Nanobody design against a bacterial lipocalin-like domain-containing protein

Target, the lipocalin-like domain-containing protein: MTNPLDGKYRITSTTSYQGPIEKRSDGETEIRDGKTSRIDDAKCKWTSTFEILNDNEVKMTSVADPTNSAIDFLLTAPDGTPTREVTTYVANLKLSRKGDDKIQMSGQIHYGSDVVFLTMRKIGP

Starting nanobody binder, numbered sequentially along the chain: QVQLVESGGALVQPGGSLRLSCAASGFTSPPLFTRWYRQAPGKEREWVAGMLRFMGLISYEDSVKGRFTISRDDARNTVYLQMNSLKPEDTAVYYCNVGSGGDYWGQGTQVTVSS

Computed backbone of the complex, before any changes:
Amino acid sequence: MTNPLDGKYRITSTTSYQGPIEKRSDGETEIRDGKTSRIDDAKCKWTSTFEILNDNEVKMTSVADPTNSAIDFLLTAPDGTPTREVTTYVANLKLSRKGDDKIQMSGQIHYGSDVVFLTMRKIGP
Amino acid sequence: QVQLVESGGALVQPGGSLRLSCAASGFTSPPLFTRWYRQAPGKEREWVAGMLRFMGLISYEDSVKGRFTISRDDARNTVYLQMNSLKPEDTAVYYCNVGSGGDYWGQGTQVTVSS
Repeated sequence: MTNPLDGKYRITSTTSYQGPIEKRSDGETEIRDGKTSRIDDAKCKWTSTFEILNDNEVKMTSVADPTNSAIDFLLTAPDGTPTREVTTYVANLKLSRKGDDKIQMSGQIHYGSDVVFLTMRKIGP
Repeated sequence: QVQLVESGGALVQPGGSLRLSCAASGFTSPPLFTRWYRQAPGKEREWVAGMLRFMGLISYEDSVKGRFTISRDDARNTVYLQMNSLKPEDTAVYYCNVGSGGDYWGQGTQVTVSS
């Protein structure tokens, strides 16, 4: 049994509010069994899960684990504070889809009063 | 107050290499993203490469993929753009763009690729 959201995705992101925002591409990722996993260039481990709530919403839960990151690496927690702790981000994404090949999810990640707007668009199986 | 200073732009021959730097200071929280843009004379500013802390993402515009590499040095609060195999069409003013509580831009650094 495969997850309906499985596939390759292009991610674009913008910050709220204070300047021009490029909406090209901030990266690509792959959802398998409703999950993504990545170790970034700072050696922070990112794992995300995607749960379809209804026809129009997906709950994304992302966990950043900076255990192996350099001592000066800091995450921005959901309350906006710098942290070296394992940190969890939760977002409800708006789901828009036409069949299995035209899937888009968009939503917001909050960092205190700051926001990153995220769009994930399926680009392949 | 936040300051971004690009450096490293120069005149180089086709096939050459340059490393651009974007030094950041005055941030109260870690950057959420860092991006490089460029603007050639008479053209619109275009995105070149980006680094998003969320999910640890790095990406490149198609025409520079495999030639340009974005990287960072968190100890120096600096982001780099390593540019290899430079072509005349890479000639532009290069800008860094940083998001952290706001959307900030540097002054730009000129890269000229000409024989």

All structures and binding effects below are computational predictions, and none has been measured.

Round 1 tests L52H+M55V. In the binder's CDR2, Leu52 rests against target Asp26, while Met55 touches target Ile11 and hydrogen-bonds through its backbone to Arg38. How does the pair fare?

Result: Predicted affinity falls sharply, and the starting design remains the parent sequence. No reliable binding pose emerges. Shortening Met55 may cost hydrophobic contact, but either mutation could be responsible.

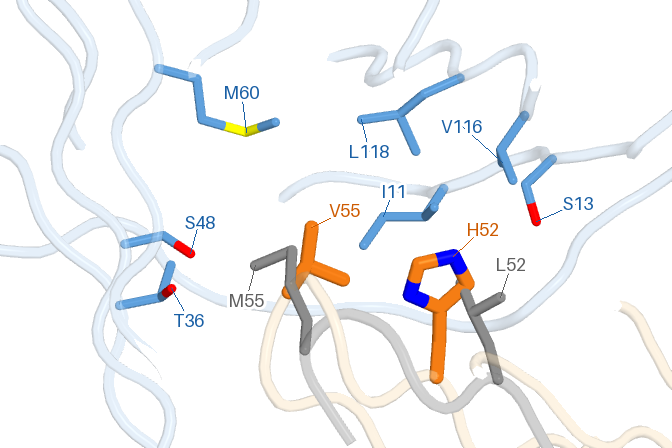
L52H+M55V near target Ile11, Ser13 and Met60, with old side chains gray, new ones orange and target residues blue. Here and below, any dashes link polar atoms that lie close in one sampled model; the description keeps to bonds found in a majority of the models.

Round 2 tests S29D+I58G. Ser29 in CDR1 grazes target Thr76 and Gly80, and Ile58 in CDR2 lies against target Asp41. What follows?

Result: The pair is predicted to be neutral and is not kept. Asp29 hydrogen-bonds to target Ser113 but approaches the like-charged Asp114, while Gly58 makes little contact. Gains and losses may cancel.

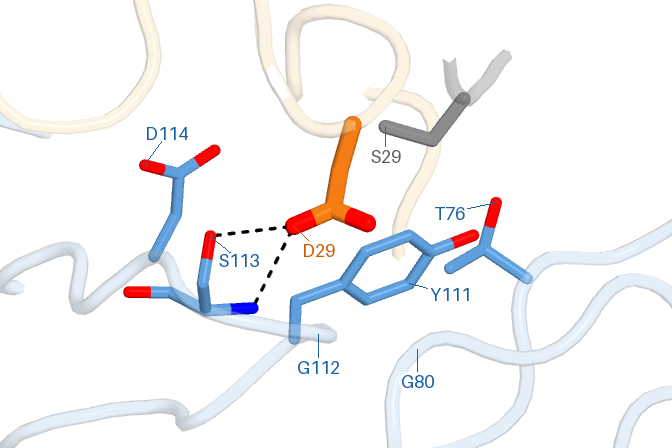
S29D near target Ser113 and Asp114.

Round 3 tests F33R in CDR1, where the phenyl ring leans on target Thr15. What does arginine do here?

Result: The variant is expected to be a stronger binder and becomes the parent sequence. Arg33 hydrogen-bonds to target Ser13 and Thr15 and contacts Asp26. This polar, partly acidic patch probably prefers a hydrogen-bond donor to a ring.

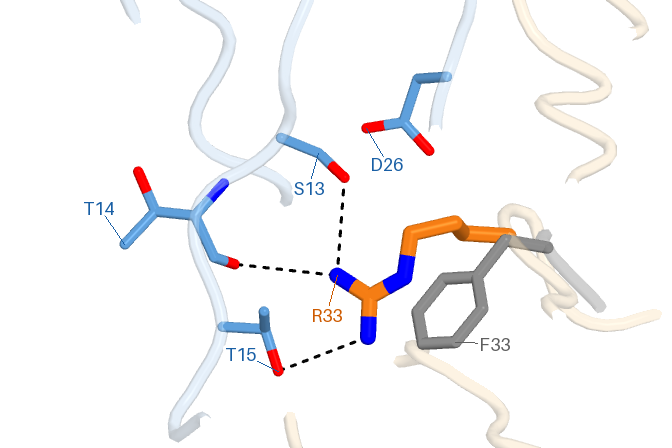
F33R near target Ser13, Thr15 and Asp26.

Round 4 tests R53N+G56P in CDR2. Both original residues brush target Trp46, and Gly56 also skirts Arg38 and Asp40. How does the loop respond?

Result: The pair is predicted to be strongly deleterious and is dropped. The model cannot place the binder with confidence. Proline may forbid a backbone shape that glycine allows, although Asn53 could also contribute.

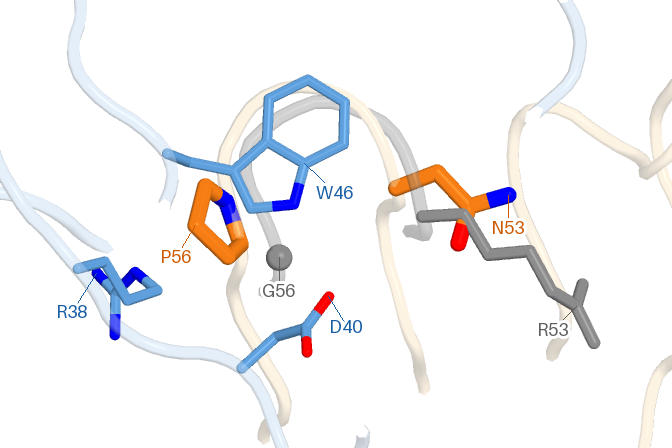
R53N+G56P laid onto the parent's pose, near target Arg38, Asp40 and Trp46.

Round 5 tests S59G+G99Q. Ser59 in CDR2 now only skims target Ser25, Asp26 and Gly27, and Gly99 in CDR3 has no lasting contact. Which way does the prediction move?

Result: Predicted affinity rises, and both mutations enter the parent sequence. Gln99 hydrogen-bonds to target Thr15 and lies against Tyr17, while Gly59 remains marginal. The added amide is the likelier cause, though it is not tested alone.

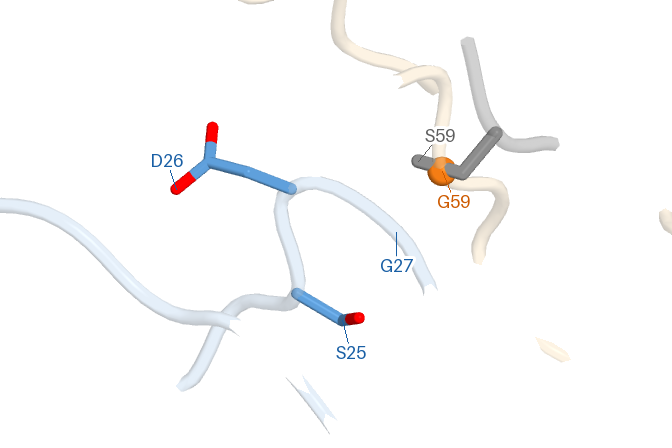
S59G near target Ser25, Asp26 and Gly27.

Round 6 tests L57R+I58E in CDR2. Leu57 contacts target Ile11, and Ile58 shares a backbone hydrogen bond with target Asp26. What is the effect of two charges?

Result: A much weaker binder is expected, with no dependable pose, so the parent stays. Arg57 may suit the nonpolar Ile11 poorly, and Glu58 may be repelled by nearby target aspartates.

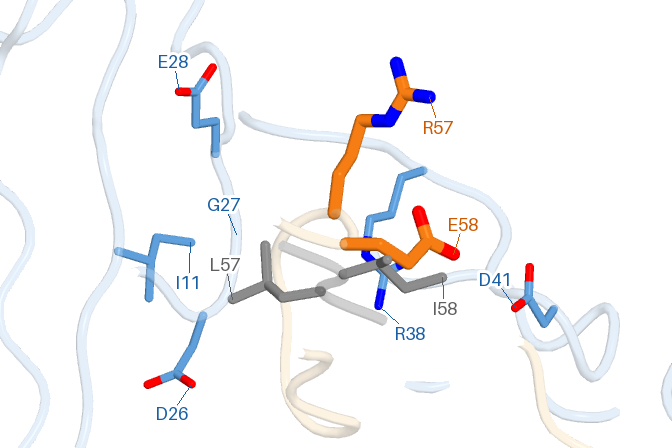
L57R+I58E near target Ile11, Asp26, Arg38 and Asp41.

Round 7 tests G56D+G102R. Gly56 sits lightly against target Arg38, Asp40 and Trp46, and Gly102 in CDR3 grazes target Tyr17. What happens when both gain side chains?

Result: Predicted affinity decreases steeply, and neither is kept. Asp56 forms a salt bridge with target Arg38 but crowds the like-charged Asp40, and Arg102 finds no steady partner. Binder Met55 loses its backbone bond to Arg38, which suggests a distorted loop.

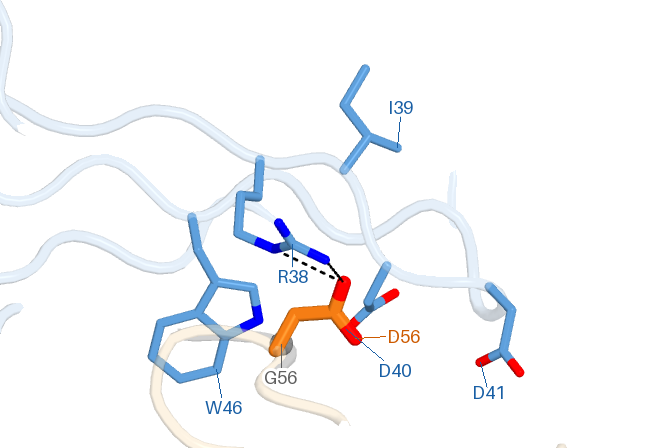
G56D near target Arg38, Asp40 and Trp46.

Round 8 tests P30L in CDR1, where proline nestles against target Leu74 and Pro82. How does leucine compare?

Result: It is inferior by the score, so proline stays. Leu30 only brushes target Leu74 and Thr76. Proline's compact, rigid ring probably holds the loop against this nonpolar patch.

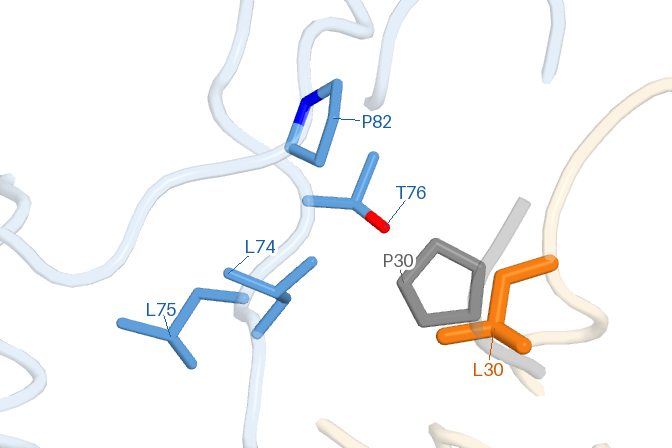
P30L near target Leu74, Thr76 and Pro82.

Round 9 tests L32D+Q99E. Leu32 in CDR1 lies against target Tyr111 and Asp114, while Gln99 hydrogen-bonds to target Thr15 and touches Tyr17. What do two acids do?

Result: Predicted affinity falls a long way, and the pair is discarded. Asp32 makes only faint contacts, and Glu99 touches Thr15 without the hydrogen bond. Lost hydrophobic packing and the loss of an amide donor may both matter.

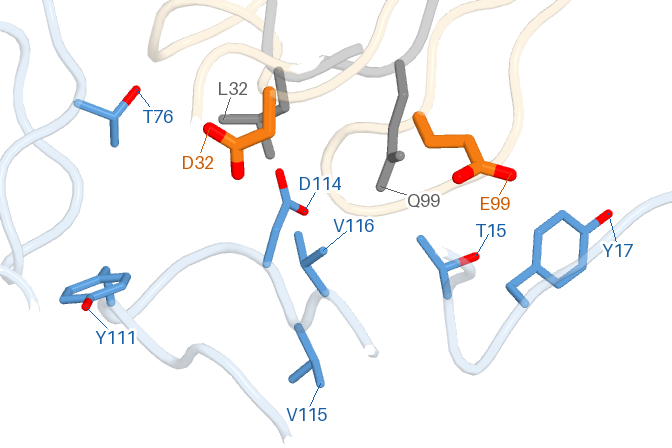
L32D+Q99E near target Thr15, Tyr17, Tyr111 and Asp114.

Round 10 tests R33E+G59S. Arg33 hydrogen-bonds to the side chain and backbone of target Ser13, and Gly59 skims target Ser25 through Gly27. What is the outcome?

Result: The variant is expected to be a weaker binder and is set aside. Glu33 trades the Ser13 bonds for one to the target's Thr15 backbone, while Ser59 bonds to Asp26. An acid near Asp26 is the likelier liability.

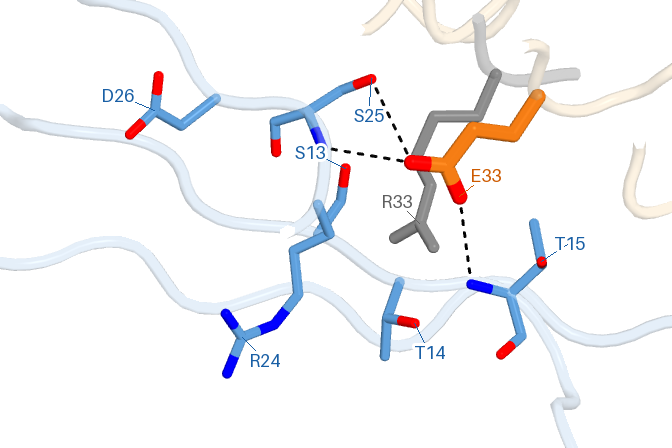
R33E near target Ser13, Thr15 and Asp26.

Round 11 tests M55K. Met55 holds its backbone hydrogen bond to target Arg38. How does a similarly long, charged side chain fare?

Result: Lysine is predicted to be highly deleterious, leaving the parent unchanged. No trustworthy pose is found, plausibly because its charge would be buried among largely nonpolar target residues.

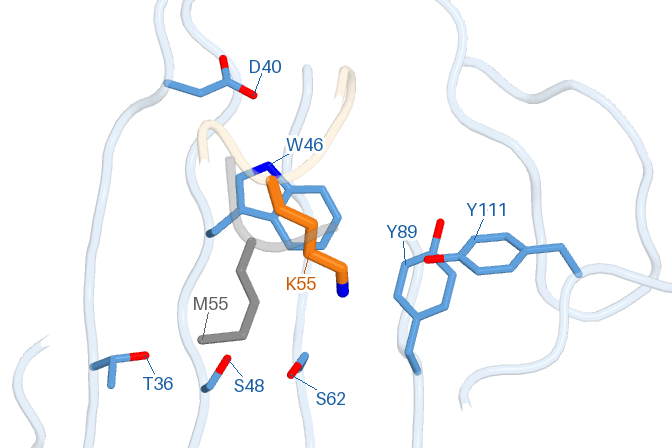
M55K laid onto the parent's pose, near target Trp46, Ser48 and Tyr89.

Round 12 tests L57W, replacing the leucine that rests on target Ile11. What does extra bulk bring?

Result: Predicted affinity decreases, and leucine stays. Trp57 reaches target Ile11, Asp26 and Leu118, but binder Phe54 loses its own contact with Leu118. The larger ring may displace its neighbor.

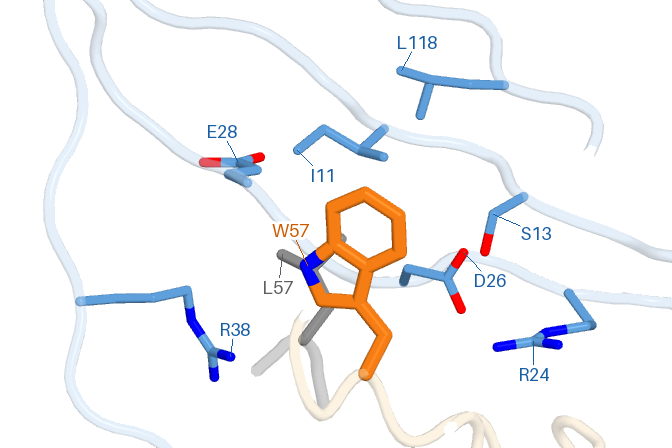
L57W near target Ile11, Asp26 and Leu118.

Round 13 tests R53I+M55W. Arg53 touches target Phe73 and hydrogen-bonds to the Leu74 backbone, while Met55 bonds to target Arg38 through its own backbone. How does this pair compare?

Result: It is superior by the score and becomes the parent sequence. Trp55 keeps the Arg38 bond, adds one to target Ser48, and settles among Ile11, Trp46, Phe50, Met60, Leu118 and Met120. Ile53 meets target Thr76 and Tyr111. Filling a hydrophobic pocket probably helps, though the mutations may share the credit.

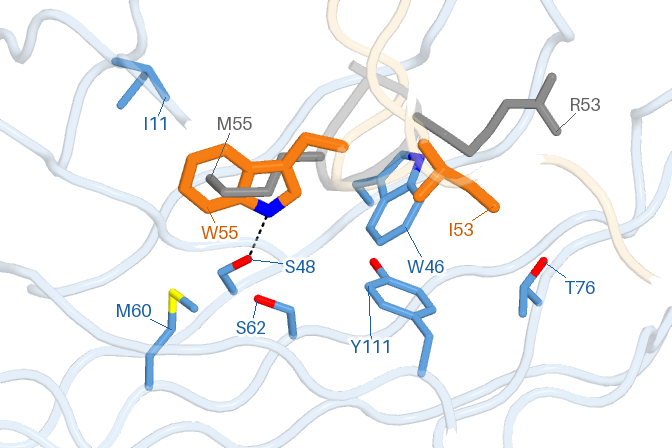
R53I+M55W near target Trp46, Ser48, Met60 and Tyr111.

Round 14 tests S29H+R35H in CDR1. Ser29 now touches target Thr76 and hydrogen-bonds to the Gly80 backbone, while Arg35 lies near the like-charged target Arg24. What do two histidines change?

Result: Predicted affinity falls sharply, so the pair is dropped. The pose shifts: His29 meets target Pro82, His35 meets Lys23, and binder Ile53 loses Thr76 and Tyr111. His29 may be too bulky for serine's place.

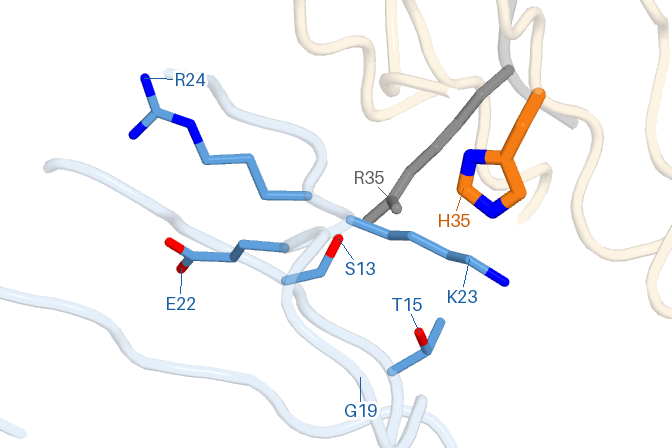
R35H near target Glu22, Lys23 and Arg24.

Round 15 tests R35H+G59S. Arg35 still faces target Arg24, and Gly59 just reaches target Ser25. What does this combination give?

Result: Predicted affinity increases, and both join the parent sequence. His35 only grazes Arg24, probably easing repulsion, while Ser59 hydrogen-bonds to the target's Ser25 backbone and contacts Asp26. Neither is isolated, but the gain points to His29 and Glu33 as the likely problems in rounds 14 and 10.

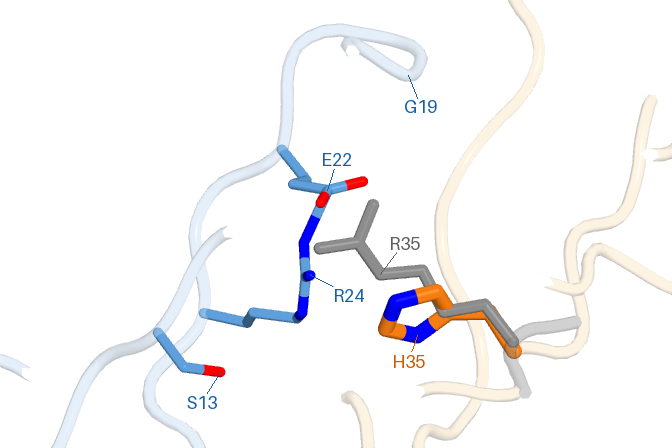
R35H near target Glu22 and Arg24.

Round 16 tests S59T. Ser59 bonds to the target's Ser25 backbone and rests on Asp26. Does an added methyl group matter?

Result: The mutation is predicted to be neutral, and serine stays. Thr59 makes the same contacts, so the methyl apparently adds little.

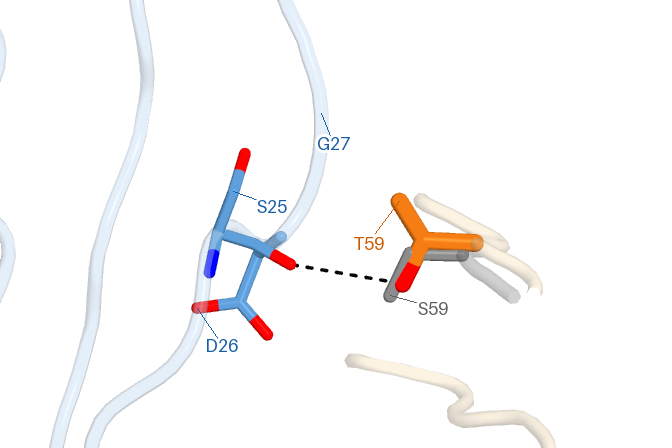
S59T near target Ser25, Asp26 and Gly27.

The best design overall comes from round 15. It carries F33R+R35H+R53I+M55W+G99Q, with Ser59 restored, and is expected to be a far stronger binder than the start, with a confidently modelled interface.

Final binder: QVQLVESGGALVQPGGSLRLSCAASGFTSPPLRTHWYRQAPGKEREWVAGMLIFWGLISYEDSVKGRFTISRDDARNTVYLQMNSLKPEDTAVYYCNVQSGGDYWGQGTQVTVSS

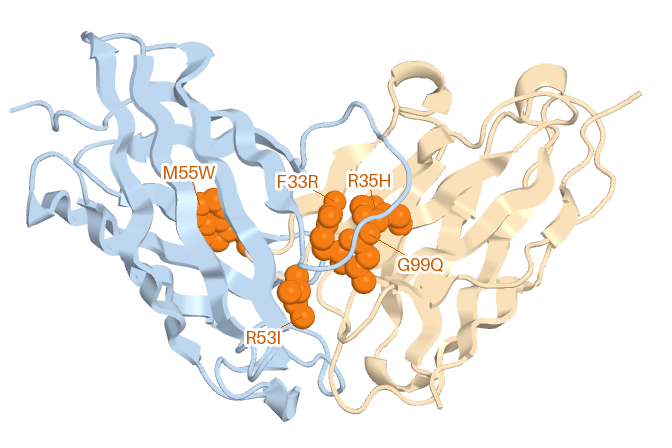
The final complex, with the target pale blue, the binder pale orange and side chains that differ from the start as orange spheres.

The predictions favor a hydrophobic CDR2 tip: Trp55 and the never-mutated Phe54 against target Trp46, Met60 and Leu118, flanked by Ile53 on Tyr111 and a moderately sized Leu57 on Ile11. In CDR1 they favor a small residue at 29, Pro30 against target Leu74, and Leu32 against Tyr111 and Val116. The polar patch around target Thr15 appears to suit donors, binder Arg33 and Gln99, while serine or threonine at 59 bonds to the target's Ser25 backbone.

They disfavor lysine at binder position 55, tryptophan at 57 and leucine at 30. On the less certain evidence of paired mutations, they also argue against replacing Gly56, placing charges at 57 and 58 or acids at 32, 33 and 99, and leaving a positive charge at 35 beside target Arg24.